The target, a nitrogen fixation-related protein from Methanococcus: MESLKVAIASTDGVNVNMHFGAATHFLIFEIKDNVAEFLEFRENPTKHIKDHTDRWNYALELLKDCGAIFCSRMGDHPKSVLEGKGMKVVMTENTLKDALKEFLTA

The starting antibody Fv: VH: QVQLVQSGAEVKKPGASVKVSCKAFGYIFIFYPIHWVRQAPGQGLEWVGWIGPLIDTTNYAQKFQGRVTMTRDTSISTAYMELSRLRSDDTAVYYCARLNGKYKSLDIWGQGTMVTVSS VL: DIQMTQSPSSVSASVGDRVTIACRASESSEDPLNWYQQRPGKAPQLLIYAVDKLESGVPSRFSGSGSGTDFTLTINSLQPEDFATYYCQQRYNTRITFGGGTKLEIK

Co-folded model of the target and the binder:
């Protein structure tokens, strides 16, 4: 009965379509009992943070309560760091529906 | 702007089935479950079940298990509730409502569909 | 499933009165309790969510409180438009239960 928050990098609410480092917001879903429920948008002001490390740290803090991130791409270093902290990284260009369905059934 | 619009009133005989539709406007349909709630004349609210959100998972109240089927067509943002083997005590207004996933509240309700079951 | 006991079943009060409606769950839930208002002939509308948060457009004379299994809806300075039936609602294991309702009648 444990819940898990997942963050999804999507501009259109249909597809997982954003590189982690370029995402301007994340869709947050809560997964509990194999049901995914939409919680909120979280804004990620990447345009106003020029330093690469500061952008990375902002996103890490923004998503610290999440156990998984879905994005179209992520660099090897950020992926390694996030997985080292126990976050699942799912790189896909599927629809949100299909990506979450696979995640829920895995 | 955000709204749920239901199909019109139905009159049915005992033993028949009814299928009520609920069309969503102004939000991303597949993000939210649709719940169905009924209200017999002069009575309180009774939960029937839910469908969704992203995939067609369903959960029905025990009382309706085996008689209710909830489906949806995500291409037209429409949910359906079908109740079979109707009897007179199924006469009620049937509501669809959207569940807010953060607060677990039914934040948007349809206008209701009167289903009358009489001989 | 959770059983929800709502009291009183009806109340008659005057404009300007303070009215308190109680809701008790048979067991606690991780999901928050919500309140709905239903005016005669209309669909229910969300009034209070997450125990104590007012839905958009709901006047500040409405308030919610409680925790665990015991919850309260309070209307301060009752107005004529508050004539309605009020329902509490809780969710447990994705399943919903409503209280039996409280009909508020204006004297």
């Amino acid at each position: 009965m444990e819940s898990l928050k997942v963050a999804i990098a999507s501009t259109d609410g249909v597809n997982v379509n954003m590189h982690f480092g370029a995402a301007t917001h994340f869709l947050i879903f809560e997964i509990k009992d194999n049901v995914a429920e939409f919680l909120e948008f979280r804004e990620n002001p990447t345009k106003h943070i020029k330093d690469h490390t500061d952008r990375w740290n902002y996103a890490l803090e923004l998503l610290k309560d999440c156990g998984a991130i879905f994005c179209s791409r992520m660099g090897d270093h950020p992926k390694s760091v996030l997985e080292g902290k126990g976050m699942k990284v799912v790189m896909t260009e599927n629809t949100l529906k299909d990506a979450l369905k696979e995640f829920l059934t895995a | 702007q955000v709204q749920l619009v239901q199909s019109g009133a139905e009159v049915k005989k005992p033993g028949a089935s009814v299928k009520v539709s609920c069309k969503a406007f102004g939000y991303i349909f597949i993000f939210y479950p649709i719940h169905w709630v009924r209200q017999a004349p002069g009575q309180g609210l009774e939960w029937v079940g839910w469908i969704g959100p992203l995939i067609d998972t369903t959960n029905y109240a025990q009382k309706f298990q085996g008689r209710v089927t909830m489906t949806r067509d995500t291409s037209i943002s429409t949910a359906y509730m079908e109740l079979s083997r109707l009897r007179s005590d199924d006469t009620a207004v049937y509501y669809c409502a959207r569940l807010n996933g953060k607060y677990k509240s039914l934040d948007i309700w349809g206008q209701g569909t009167m289903v009358t079951v009489s001989s | 499933d959770i059983q929800m006991t709502q009291s009183p079943s009806s109340v008659s009060a005057s404009v300007g009165d303070r009215v308190t409606i109680a809701c008790r769950a048979s067991e606690s839930s991780e999901d928050p309790l919500n309140w709905y208002q239903q005016r005669p002939g209309k669909a229910p509308q969300l009034l209070i969510y997450a125990v104590d948060k007012l839905e958009s457009g709901v006047p500040s004379r409405f308030s919610g409180s409680g925790s665990g299994t015991d919850f309260t809806l309070t209307i301060n300075s009752l107005q004529p438009e508050d004539f309605a039936t009020y329902y509490c609602q809780q969710r447990y294991n994705t399943r919903i239960t409503f209280g039996g309702g409280t009909k508020l009648e204006i004297k």

Binder residues carry H: or L: for the heavy or light chain and are numbered sequentially along each chain. Target residues have no prefix. All structures here are predicted, and every outcome is computed from them rather than measured.

The site spans strands bearing hydrophobic L27, F29, V35 and F38 among charged E30, K32, E37 and E40, and a helical stretch bearing L96, K97, L100 and K101. At the start, H:F31 and H:L54 cover hydrophobic surface, while H:K102, H:K104, L:E30 and L:R91 form salt bridges. Each variant is built on and compared with the reference, the best design so far.

Problem: What does H:Y32W/L:E30D do to the starting design?

Solution: It is predicted to bind worse. In the reference, H:Y32 in CDR-H1 grazes F38, and L:E30 in CDR-L1 pairs with K32. A shorter acid might reach that lysine less easily, but the variant cannot be placed reliably enough to tell.

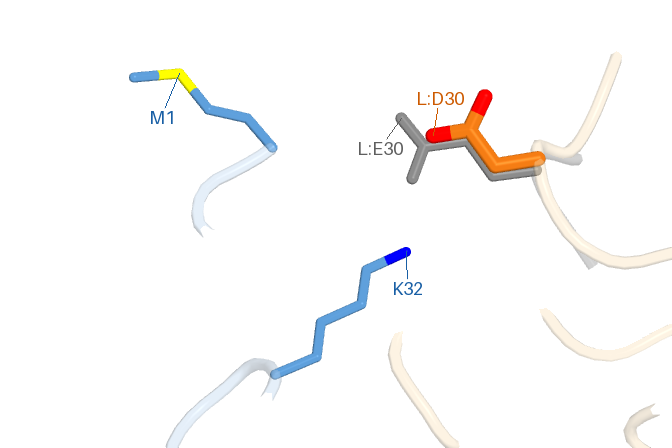
L:E30D is shown with the old side chain gray, the new one orange, and target M1 and K32 blue. Dashes in these pictures mark polar contacts in a single prediction; the text goes by what most predictions agree on, which may be fewer bonds.

Problem: How does H:I55L/L:T94Y fare?

Solution: It is predicted to bind far better and becomes the reference. In CDR-L3, where threonine has no lasting contact, L:Y94 hydrogen-bonds to the K32 backbone and lies against D33 and V35. In CDR-H2, H:L55 keeps isoleucine's contact with K101 and adds K97, which also pairs with H:D56. Either change may contribute.

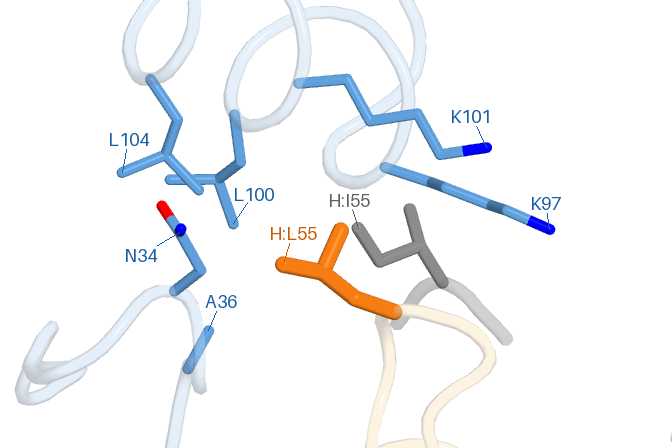
H:I55L is shown with target A36, K97, L100 and K101.

Problem: What follows from H:L54E/L:Y94M?

Solution: Predicted binding is far worse, and no dependable model of the complex emerges. H:L54 in CDR-H2 ordinarily meets F29, L96 and L100, probably poor company for a charge. Methionine also lacks the hydroxyl that L:Y94 can offer the K32 backbone.

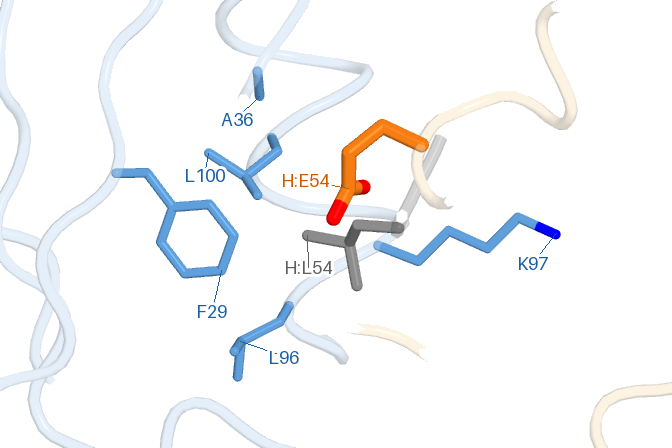
H:L54E is shown with target F29, L96 and L100.

Problem: What is the effect of H:L99Y/L:Y94S?

Solution: This variant is predicted to bind far worse. H:Y99 in CDR-H3 meets E37 more fully than leucine does, but L:S94 gives up the contacts with K32, D33 and V35. Serine has a hydroxyl, yet presumably lacks tyrosine's reach.

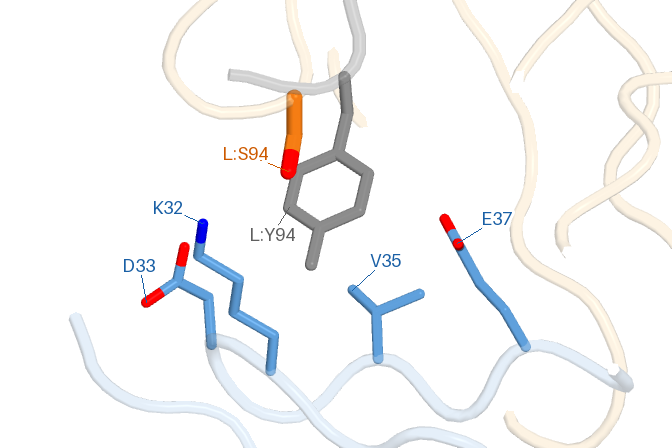
L:Y94S is shown with target K32, D33 and V35.

Problem: How does H:Y32F/H:K104F compare?

Solution: Far worse binding is predicted. In CDR-H3, H:F104 touches E37 but cannot replace lysine's salt bridges to E30 and E37, suggesting that this acidic patch prefers a positive charge. H:F32 also loses F38, and the links from H:K102 to E40 and from L:Y94 to the K32 backbone disappear.

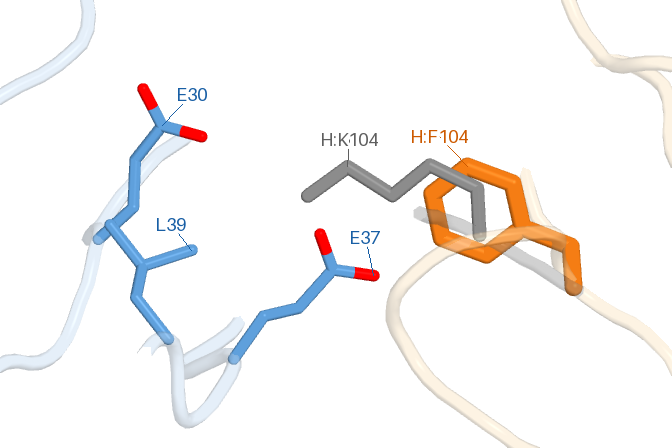
H:K104F is shown with target E30, E37 and L39.

Problem: What happens with H:F31L/H:P33F, both in CDR-H1?

Solution: The pair is predicted to bind better and is carried forward. H:L31 retains F29 and F38 while giving up G13, L27 and L96. H:F33 rests on V35 and E37, where proline makes no consistent contact, and this added packing may outweigh the loss.

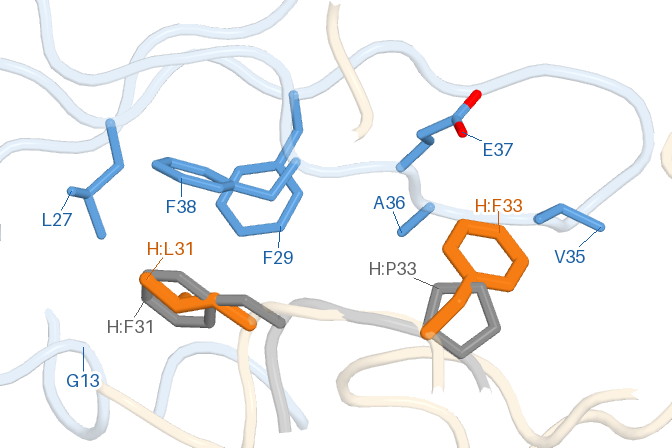
H:F31L/H:P33F is shown with target F29, V35, E37 and F38.

Problem: What does H:L31S/H:K102R do?

Solution: It is predicted to bind far worse. H:S31 still touches F29 and F38, and H:R102 in CDR-H3 preserves the salt bridge to E40, so the contacts do not explain the drop. Small, polar serine may simply cover the aromatic rings less well.

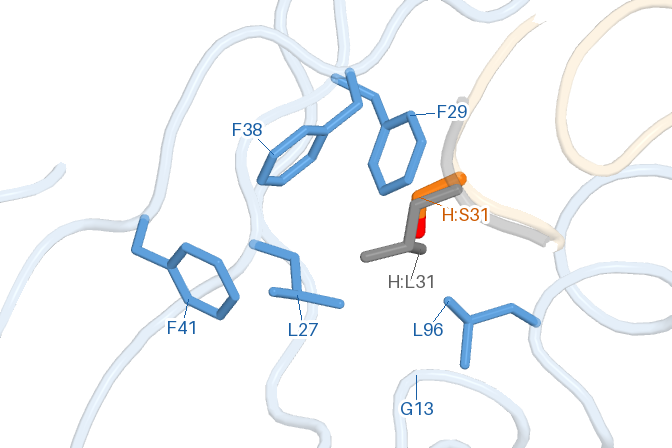
H:L31S is shown with target L27, F29 and F38.

Problem: Where does H:I30L/H:L31D rank?

Solution: Its predicted binding is far worse, with no trustworthy placement on the target. In the reference, H:I30 only brushes G13, whereas H:L31 sits against F29 and F38. The cost of burying aspartate beside those rings is a plausible cause.

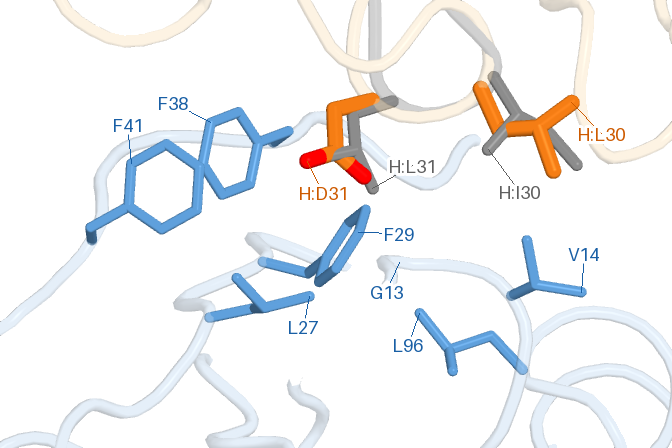
H:I30L/H:L31D is laid onto the reference pose, with target G13, V14, F29 and F38.

Problem: What comes of H:L55Q/L:R91Y?

Solution: The variant is predicted to bind worse. Leucine's packing on K101 fades to glancing contacts from H:Q55. In CDR-L3, L:Y91 replaces the salt bridge to E37 with a hydrogen bond. Both lost packing and lost charge pairing may matter.

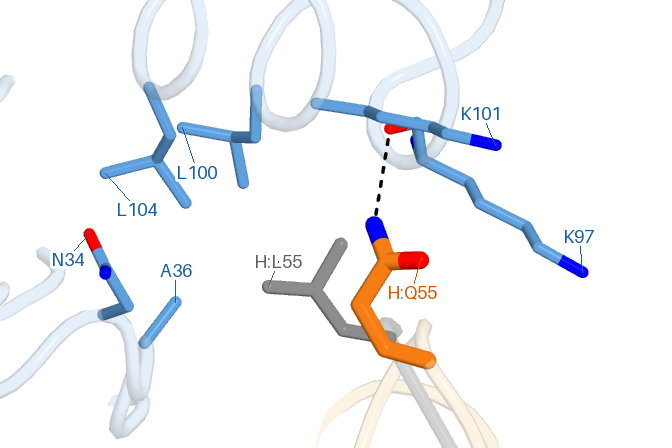
H:L55Q is shown with target K97, L100 and K101.

Problem: How does H:F33Y/H:G101R perform?

Solution: Worse binding is predicted. H:Y33 keeps V35 and E37 and adds a hydrogen bond to the latter, while H:R101 in CDR-H3 leans on F38, which glycine only skims. However, H:Y32 loses F38, H:W50 loses V35, and H:K102 loses its salt bridge to E40. The added bulk may unsettle these neighbours.

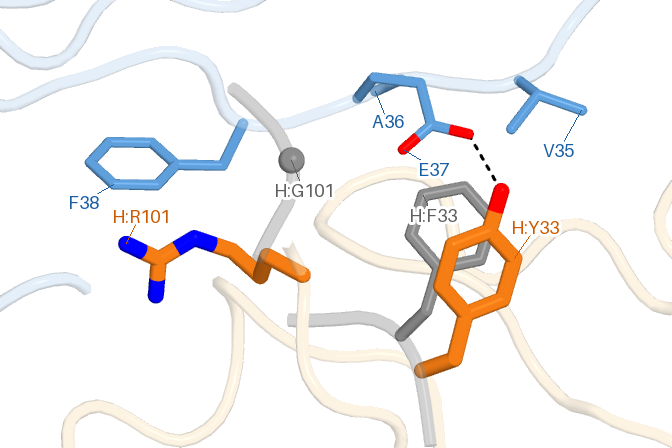
H:F33Y/H:G101R is shown with target V35, E37 and F38.

Problem: What about H:P53H/H:L55F, both in CDR-H2?

Solution: This pair is predicted to bind better, making it the new reference. Where leucine meets K101, H:F55 spreads across A36, K97, L100, K101 and L104. A broad ring plausibly suits these nonpolar groups, including the lysines' hydrocarbon stems. H:H53 loses proline's light touch on A36 and E37, though it could act through loop shape. H:K102 also gains a backbone-to-backbone hydrogen bond with L39.

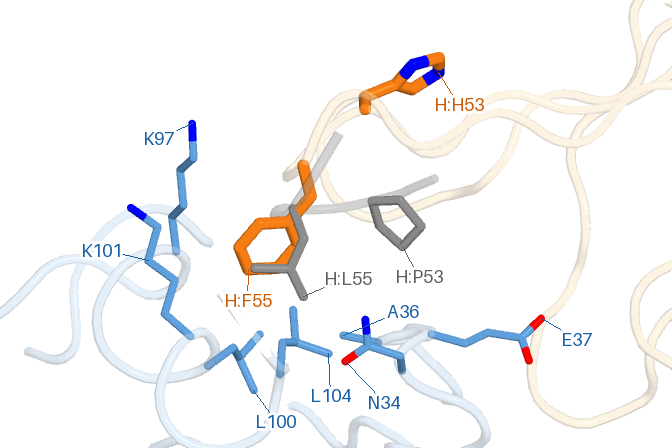
H:P53H/H:L55F is shown with target A36, K97, L100, K101 and L104.

Problem: What results from H:F33K/H:F55Y?

Solution: Predicted binding is worse. H:K33 gains a salt bridge to E37 but leaves V35. H:Y55 hydrogen-bonds to the K97 backbone, yet its packing narrows to that residue, and L:Y94 loses its hold on K32 and D33. The new polar bonds apparently do not repay these losses.

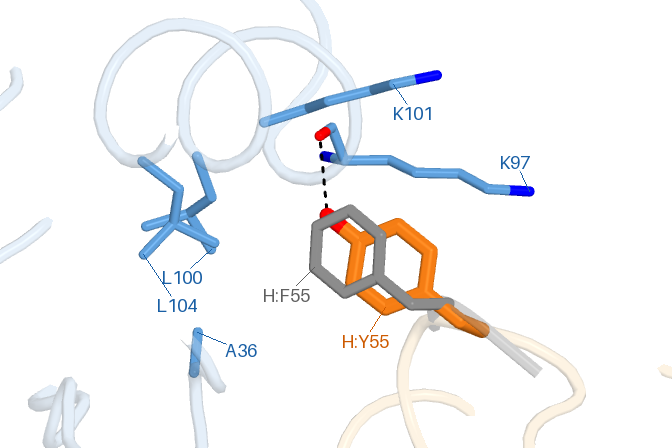
H:F55Y is shown with target A36, K97, L100 and L104.

Problem: How does H:L31T/L:Y94N compare with the reference?

Solution: It is predicted to bind far worse. H:L31 in this reference reaches L27, F29, F38 and F41, while threonine keeps only F38. L:N94 loses tyrosine's contacts, and L:E30 separates from K32. Both replacements seem too short for their patches.

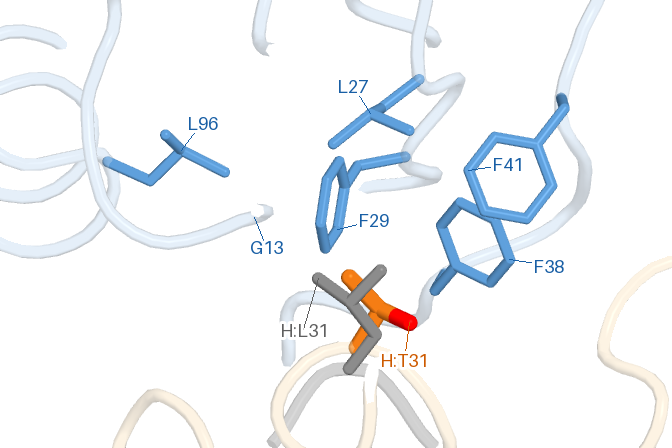
H:L31T is shown with target L27, F29, F38 and F41.

Problem: What is the outcome of H:F55P/H:L99F?

Solution: The prediction is for worse binding. H:P55 only skirts N34, V35, A36 and L104, in place of phenylalanine's broad packing on the helix. H:F99, like leucine, hardly meets E37, and H:K102 loses its bond to L39. The missing ring at H:55 is a likely contributor.

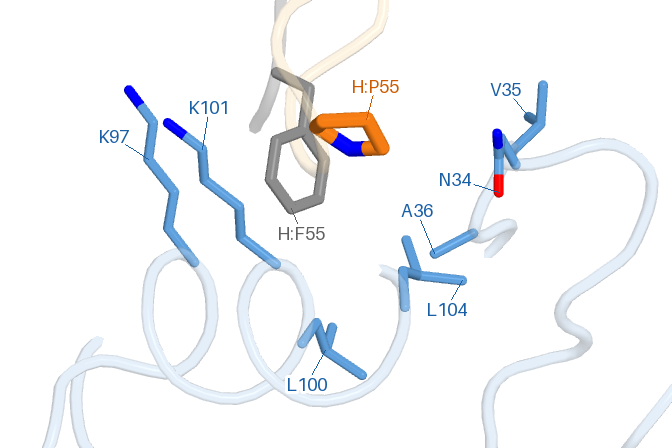
H:F55P is shown with target N34, A36, L100 and L104.

Problem: What does H:I30P/H:F55Y bring?

Solution: This variant is predicted to bind worse. H:P30 drops a faint contact with G13, and H:Y55 again packs against K97 alone. The hydroxyl may keep the ring from settling as phenylalanine does, although proline could also disturb CDR-H1.

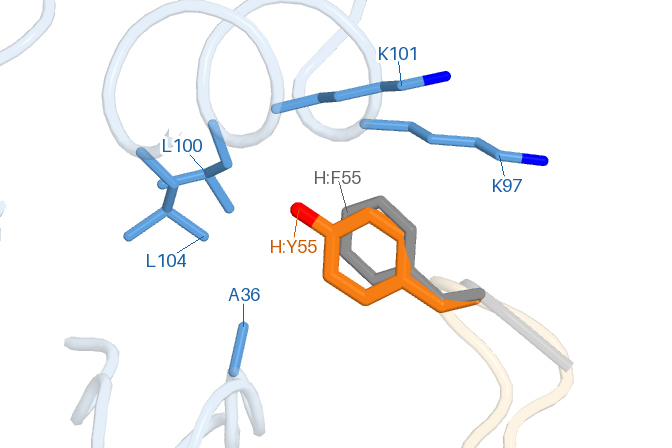
H:F55Y is shown with target K97, L100, K101 and L104.

Problem: How does H:L31H/H:L54P turn out?

Solution: Binding is predicted to be worse. H:H31 keeps F29 and F38 and bonds to the G13 backbone, but leaves L27 and F41. H:P54 meets L100, K101 and L104 instead of K97, while H:F55 loses A36, K97 and L100. Proline may be repositioning CDR-H2.

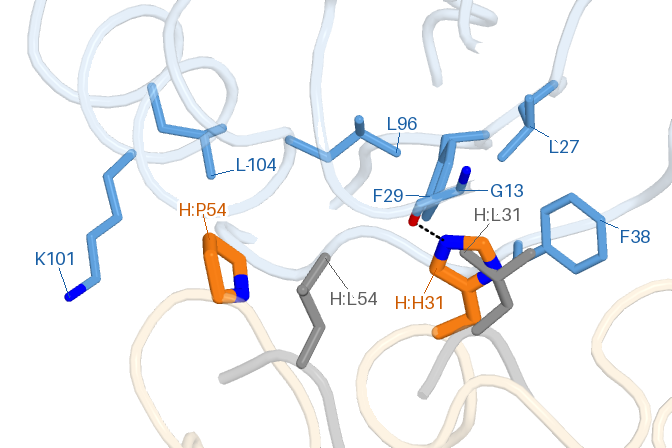
H:L31H/H:L54P is shown with target G13, F29, F38, K101 and L104.

Problem: Where does H:F33S/H:F55L stand?

Solution: It is predicted to bind worse. H:S33 no longer holds V35 or E37, and H:L55 retains only A36 and K101. Smaller side chains probably leave both surfaces less covered. H:R72 also comes close to the like charge of K97.

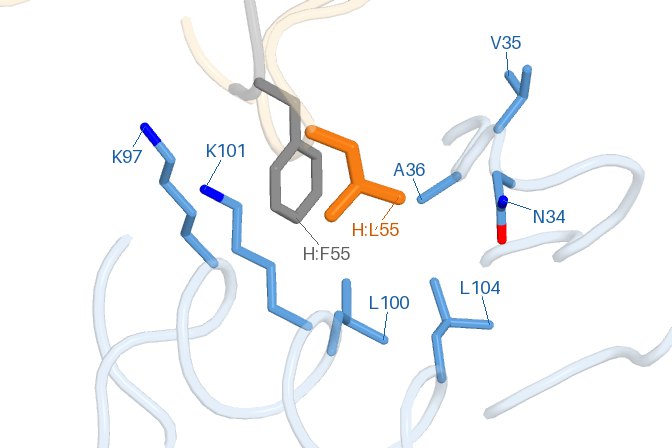
H:F55L is shown with target A36, K97, L100 and K101.

Problem: What happens with H:F33H/L:Y94I?

Solution: The pair is predicted to bind far worse. H:H33 loses V35 and only grazes E37, while L:I94 keeps none of tyrosine's contacts with K32, D33 and V35. This suggests that a small polar ring is insufficient at H:33, as is hydrophobicity alone at L:94.

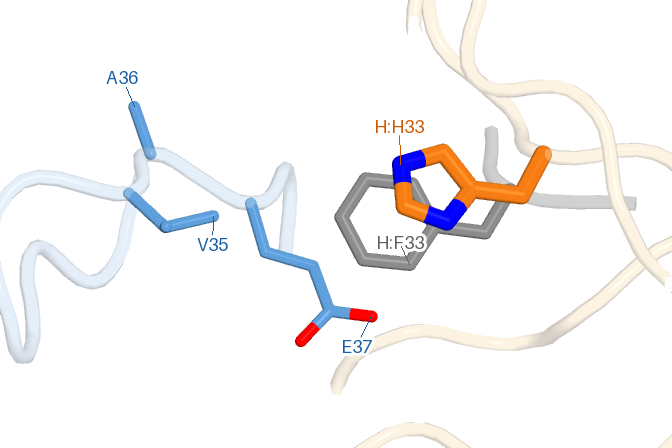
H:F33H is shown with target V35, A36 and E37.

The best design overall is the reference established by H:P53H/H:L55F. It differs from the start by H:F31L/H:P33F/H:P53H/H:I55F/L:T94Y and is predicted to bind far better, with a confidently modelled interface.

Its sequence: VH: QVQLVQSGAEVKKPGASVKVSCKAFGYIFILYFIHWVRQAPGQGLEWVGWIGHLFDTTNYAQKFQGRVTMTRDTSISTAYMELSRLRSDDTAVYYCARLNGKYKSLDIWGQGTMVTVSS VL: DIQMTQSPSSVSASVGDRVTIACRASESSEDPLNWYQQRPGKAPQLLIYAVDKLESGVPSRFSGSGSGTDFTLTINSLQPEDFATYYCQQRYNYRITFGGGTKLEIK

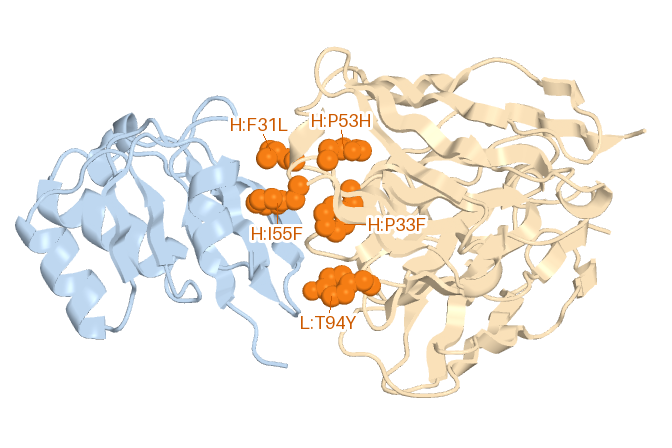
The whole final complex is shown with the target pale blue, the binder pale orange, and side chains that differ from the start as orange spheres.

Because the changes come in pairs, preferences at single positions are inferences. The predictions favor leucine at H:31 against the patch around F29 and F38, phenylalanine at H:33 over V35 and E37, and phenylalanine at H:55 between A36 and the helix, with leucine beside it at H:54. At L:94 they favor tyrosine, which both packs on D33 and V35 and bonds to the K32 backbone. Around these, they favor keeping complementary charges: H:K102 for E40, H:K104 and L:R91 for E37, and L:E30 for K32.

The predictions disfavor polar or charged replacements at H:31 and H:33, glutamate or proline at H:54, smaller or more polar residues at H:55, and nonaromatic residues at L:94. On this target, a new hydrogen bond or salt bridge is not expected to help when it costs established packing.